# Fitting a minibinder to a DUF86 protein

The surface this binder covers is mostly helical, with leucines, valines and alanines bordered by charged and polar side chains. It belongs to the target, a DUF86 domain-containing protein from Comamonadaceae. The 89-residue minibinder meets it with helices 1 and 3.

Target sequence: MHLSEHAQNALLALDLARKEAVHFQYSHSTLFALSIDLQWVESLAQRPELAEKVEAFVSRFGRLQDHLGEKLIPRYAQLVGEQHRTQIDVLNFAERAGILCSADDFLAARKLRNVLVHEYMQDTQSFLEGLQLAQVASQMLFDVIKNTESELQRLGVLPCA

Starting binder: MSSSDSAERLFELLLLAIRLAVRVDKGDPDGRRALRQAFKNLIRALEDFMERLDDDDDDDDDNEEEIEALRAAFRRFMEALRRASEANQ

Predicted complex (target, then binder):
């Protein structure tokens, strides 16, 4: 099959998202296998190996989220002939297309990344709350990848598994 | 960071947690029941907090017990949400 430029761009964004998701899944799985409470978060200042694990999770959460919102979703929209000038508009389209369950929830999860970055080593209660919530919100990011795969398969751009 | 920023951040996180909880699919009945109970407890803690604000005689520092109870209920809600979400996997 000869692929259009837009299809090639969408597939490249999907490939990178899959690769980032593998590393993010590792951080998610290994971090949250630990029992994390307020005392655990407070101890991070004296436990650099755990601090590195937390920092990797936060970095990978934000990187994957940025890639999905700034590359994957907009390139899918471009592929199907939707040209949007704002991120809010493209996310609303993605919701209508079934890529996102909720555009508002995706945007709220971006604020969550900012909470994690800002509160790390600052406000341990807020950081713990943000971390616990990011654990749950991570499923939304994995779902975006899966839903985009399904759409590219439906369009004949990506082979069916 | 001011105390109003800290309270605003708590409510932003609480709102996101409720949004995620609404989307939990059918699955483990025990997980769903626990999430519902944790939500009821969170709402009661929020009501107690709001009632304290209405009953305030300008001794605002006395609502610390209610804010602590709200944060504890929120953490329990997040734990129930985590468990219910994992059961859907």

All structures and binding changes here are computed, not measured. Mutations are always in the binder, and each variant is built on and compared with the incumbent, the best design so far.

## 1. A17Y

Q: Suppose A17Y is introduced. What happens to predicted binding?

A: It weakens greatly, and the starting design stays. A17, on binder helix 1, only grazes target L133. With tyrosine there, the model cannot place the binder reliably. The likely reason is that a space suited to a methyl group cannot take an aromatic ring.

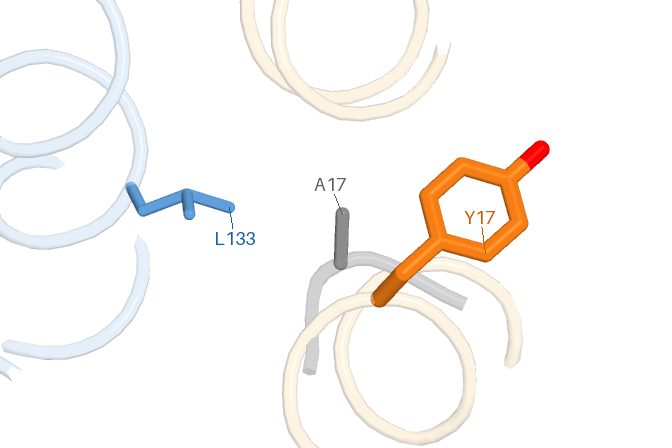
A17Y beside target L133, with the old side chain in gray, the new one in orange and target residues in blue. Here and below, any dashes link polar atoms that lie close in one sampled model; the discussion ignores those that don't recur across predictions.

## 2. G31L + D61E

Q: What does the model expect if we go with G31L + D61E?

A: Roughly unchanged binding, so neither mutation is kept. Position 31 on helix 2 and position 61 on helix 3 make no lasting contact with the target, before or after. Elsewhere, target L133 trades contact with binder L20 for contact with binder M78.

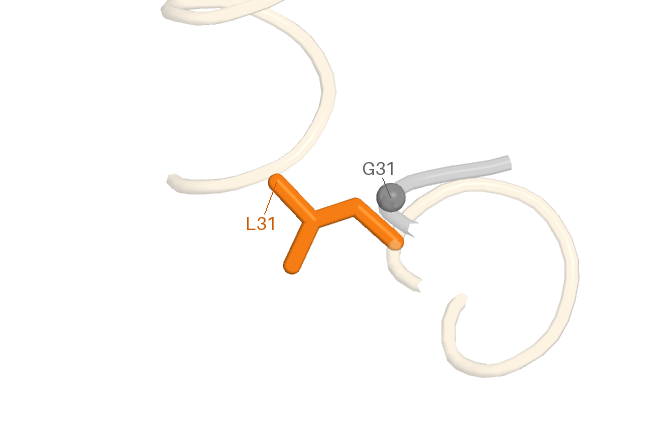
G31L, with no target residue close enough to draw.

## 3. L20P + R82Y

Q: Would skipping L20P + R82Y mean missing a better predicted binder?

A: No, predicted binding declines steeply, and the pair is dropped. Binder L20 on helix 1 rests against the target's nonpolar L133, V136 and A137, while R82 on helix 3 lies against target Q135. The variant has no trustworthy docked arrangement. Proline is the natural suspect because it disrupts helices, but its effect is not separated from the tyrosine's.

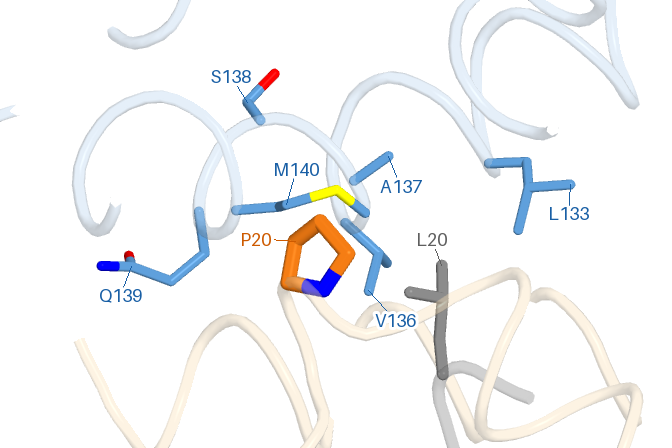
L20P laid onto the incumbent's pose, near target L133, V136, A137 and M140.

## 4. L16I + F74L

Q: Claim: L16I + F74L and the incumbent are predicted to bind about equally. True or false?

A: False; the variant is predicted to bind far worse and is set aside. Binder L16 on helix 1 nestles against target A108, L112 and L133, and F74 on helix 3 leans on target E129. After the change, the binder's placement is uncertain. Both positions stay hydrophobic, so shape may be the issue, though this pair cannot show where.

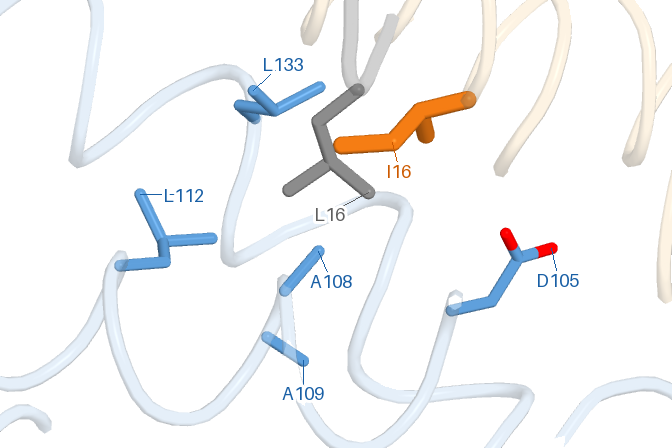
L16I superimposed on the incumbent's pose, near target A108, L112 and L133.

## 5. R23Q + R71S

Q: True or false: R23Q + R71S boosts predicted affinity.

A: False; predicted affinity goes down, and the incumbent holds. Binder R23 on helix 1 touches target C101 and forms a salt bridge with D105. Binder R71 on helix 3 hydrogen-bonds to target Q125 and pairs with E129. The variant yields no dependable pose. Removing positive charges that face acidic residues plausibly costs it, although each mutation's share is unknown.

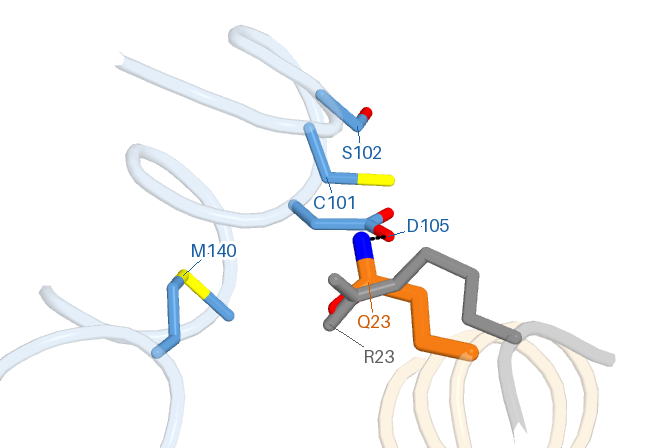
R23Q near target C101, S102, D105 and M140.

## 6. S6Y + R9E

Q: Suppose the binder takes S6Y + R9E. How does predicted binding respond?

A: It changes little, and the pair is not adopted. On helix 1, S6 brushes target D123, whereas Y6 brushes S126 and E129. Binder R9 has a salt bridge with target E119, and E9 puts a like charge there instead. A new salt bridge between binder E12 and target K111 may compensate, or the R9 bridge may simply be worth little.

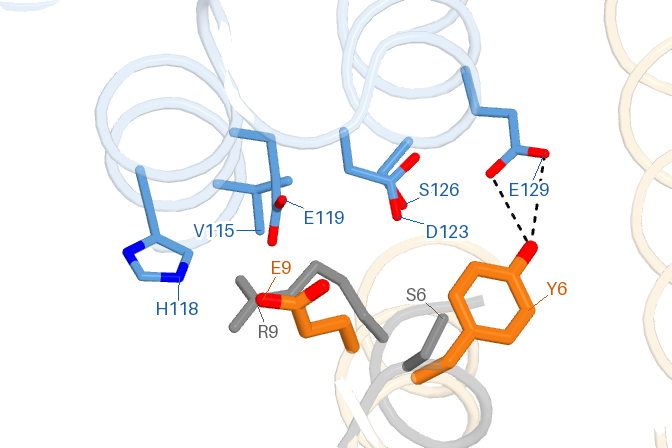
R9E and S6Y near target E119, D123, S126 and E129.

## 7. L10I + R75L

Q: What happens to modelled binding with L10I + R75L?

A: It gets weaker, so both mutations are left behind. Binder L10 on helix 1 has only a glancing contact with target E129, and R75 on helix 3 hydrogen-bonds to target Q125. The model is unsure where the variant sits. Leucine's side chain cannot make that hydrogen bond and may suit this polar edge poorly, but L10I could also contribute.

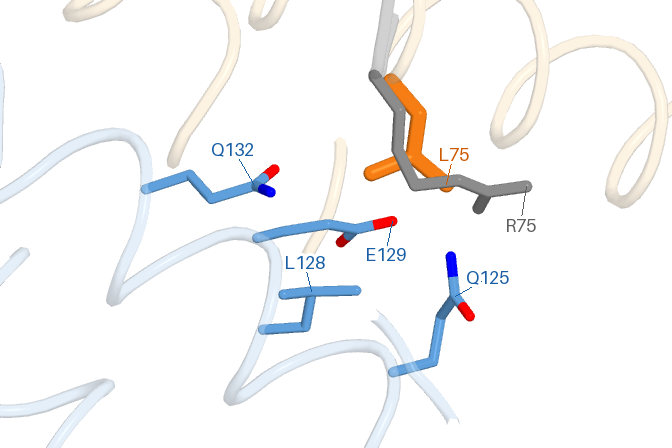
R75L near target Q125, L128, E129 and Q132.

## 8. R9Q + M78V

Q: If R9Q + M78V were left off the panel, would we miss a better predicted binder?

A: Yes; it is predicted to bind better and becomes the incumbent. Binder Q9 replaces the salt bridge to target E119 with a hydrogen bond and also touches V115. On helix 3, M78 lies against target E129 and Q132, while V78 meets Q132 and L133, a nonpolar partner that should suit valine. Salt bridges also appear from binder E12 to target K111 and from binder R75 to target E129. Neither mutation can take the credit alone.

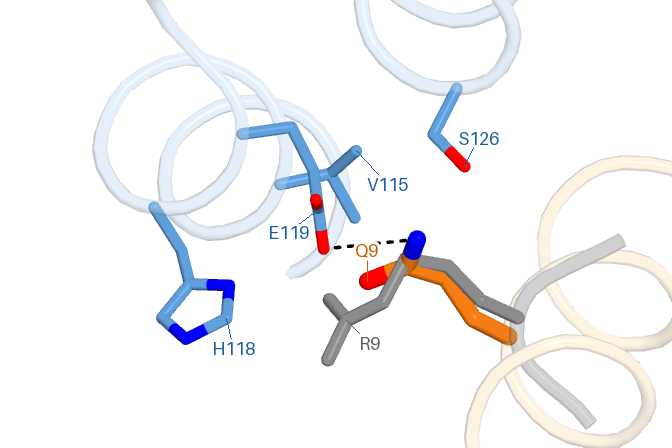
R9Q near target V115, H118, E119 and S126.

## 9. Q9T + L16I

Q: Claim: Q9T + L16I leaves predicted binding about level with the incumbent's. True or false?

A: False; predicted binding improves, and this variant takes over as incumbent. The shorter binder T9 keeps the hydrogen bond to target E119. Binder I16 retains target A108 and L112 but exchanges L133 for K111, whose long hydrocarbon stem can accommodate a nonpolar neighbour. Binder E79 gains a hydrogen bond to target Q132, while the E12 and R75 salt bridges disappear.

Either mutation could drive the gain. Since L16I also appears in variant 4, that loss probably reflects F74L or the different surrounding sequence.

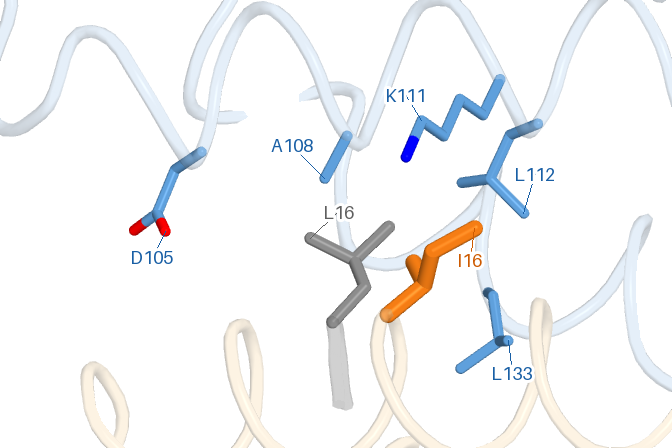
L16I near target A108, K111, L112 and L133.

## 10. L13F + R71Y

Q: True or false: L13F + R71Y raises computed affinity.

A: False; computed affinity falls sharply, and the pair is rejected. Binder L13 on helix 1 contacts target V115, S126 and L133, and F13 extends this to L112, E129 and G130. But Y71 loses steady contact altogether, giving up R71's hydrogen bonds to target Q125 and S126 and its salt bridge to E129. Binder T9, I16 and A17 also lose some packing. The larger ring at 13 may crowd its neighbours, the arginine may be missed, or both.

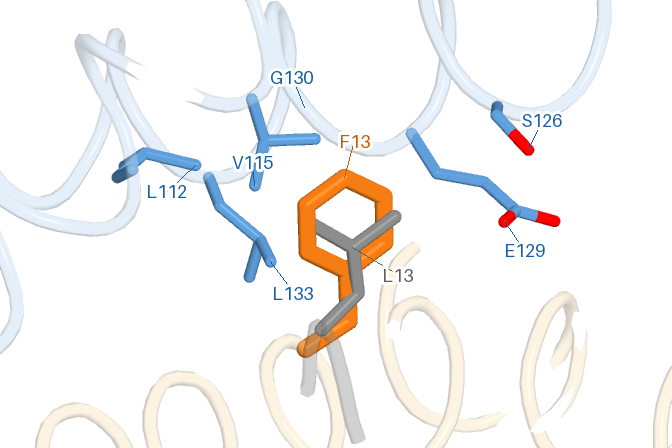
L13F among target L112, V115, S126, E129, G130 and L133.

## 11. R19K + R82K

Q: Suppose R19K + R82K is introduced. What binding is expected?

A: It would probably weaken, so the incumbent remains. Binder R19 on helix 1 forms salt bridges with target D104 and D105, which K19 merely skims. Binder K82 keeps target Q135 but loses Q132, and binder R75 loses its contacts with Q125 and E129. Charge alone seems insufficient: arginine's longer reach and forked tip may suit the aspartates better, though position 19 is not tested separately.

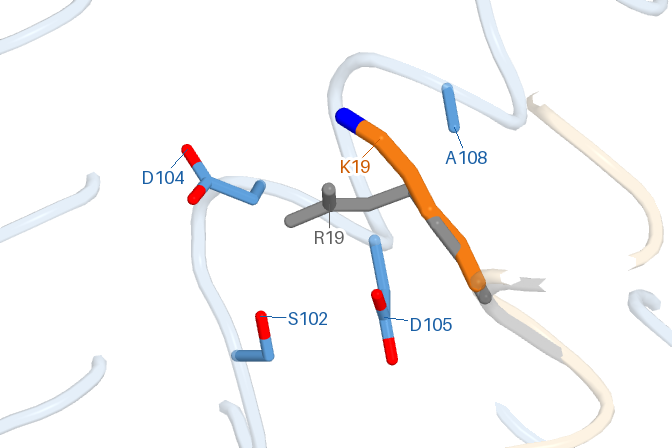
R19K near target S102, D104, D105 and A108.

## 12. E12V

Q: What happens to predicted binding if we go with E12V?

A: Nothing much, and it is not carried forward. On helix 1, glutamate and valine alike make only faint contact with target K111 and V115. Binder I16 gains contact with target L133, and binder R71 loses its hydrogen bond to Q125. Position 12 appears too peripheral in this design for its charge to matter much.

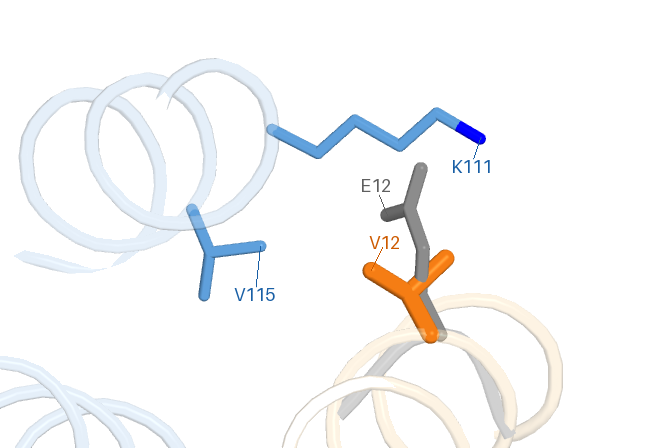
E12V near target K111 and V115.

## 13. R82V

Q: Would passing over R82V cost us a better predicted binder?

A: Yes; predicted binding is stronger, and R82V joins the incumbent. Binder R82 lies against target Q132 and Q135, while V82 touches only Q132. Binder R75 loses its contacts with Q125 and E129, and E79 loses its hydrogen bond to Q132. The gain belongs to this one mutation, yet the contacts do not explain it. Perhaps a compact side chain fits more easily than a long, flexible one with no salt bridge to the target.

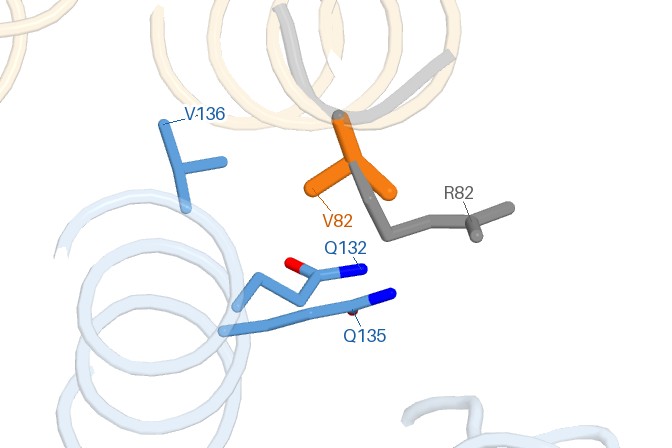
R82V near target Q132, Q135 and V136.

## 14. L20D + R71W

Q: Claim: L20D + R71W about matches the incumbent in modelled binding. True or false?

A: False; modelled binding is much worse, and the variant is discarded. No convincing pose emerges. Aspartate replaces the binder leucine that covers target L133, V136 and A137, presumably forcing a charge against a greasy patch. Tryptophan cannot reproduce binder R71's salt bridge to target E129. Either could account for the loss.

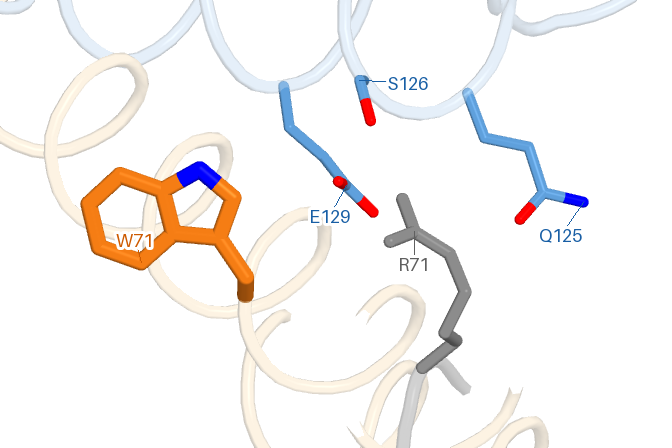
R71W overlaid on the incumbent's pose, near target Q125, S126 and E129.

## 15. M1Q + I67L

Q: True or false: M1Q + I67L increases predicted affinity.

A: False; predicted affinity stays about level, and the incumbent is retained. Neither the binder's first residue, in a loop, nor position 67 on helix 3 engages the target consistently in either form, which probably explains the indifference.

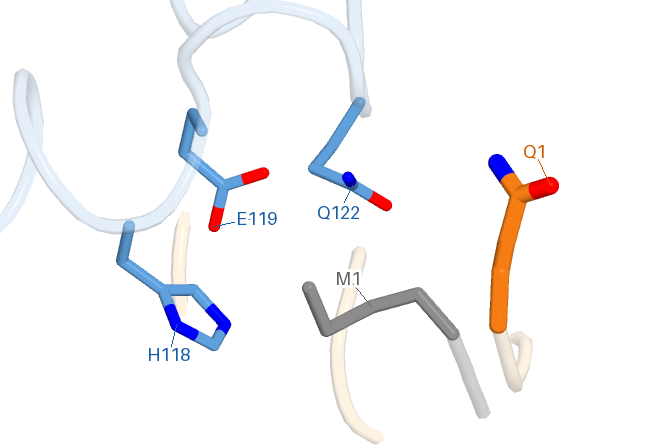
M1Q with target H118, E119 and Q122.

## What this target wants

The best design is variant 13, carrying R9T + L16I + M78V + R82V relative to the start. It is predicted to bind far better than the starting design, with a confidently modelled interface.

Final binder: MSSSDSAETLFELLLIAIRLAVRVDKGDPDGRRALRQAFKNLIRALEDFMERLDDDDDDDDDNEEEIEALRAAFRRFVEALVRASEANQ

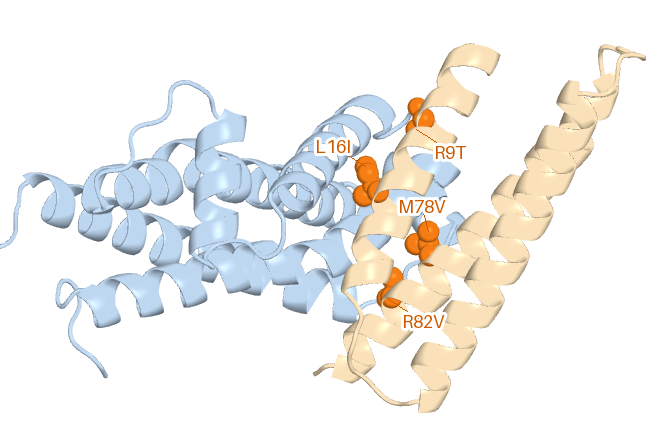
The whole final complex, with the target pale blue, the binder pale orange and side chains that differ from the start as orange spheres.

The predictions favor a snug nonpolar centre. Binder L13, A17, L20 and V78 gather around target L133, I16 meets K111 and L112, and L20 and L81 cover V136. Position 17 appears to need a small side chain. Variants with proline or aspartate at 20, phenylalanine at 13 or leucine at 74 are predicted to bind far worse, though each includes a second mutation.

Around that centre, the predictions favor keeping binder R19 and R23 opposite target D105, and R71 opposite Q125 and E129. Every variant replacing one of these fares worse, again always in paired changes. Arginine is not needed everywhere: neutral threonine at 9 hydrogen-bonds to target E119, and compact valine at 82, beside target Q132, is the one isolated improvement. The changes tried at 12, and away from the interface at 1, 31, 61 and 67, offer little predicted benefit.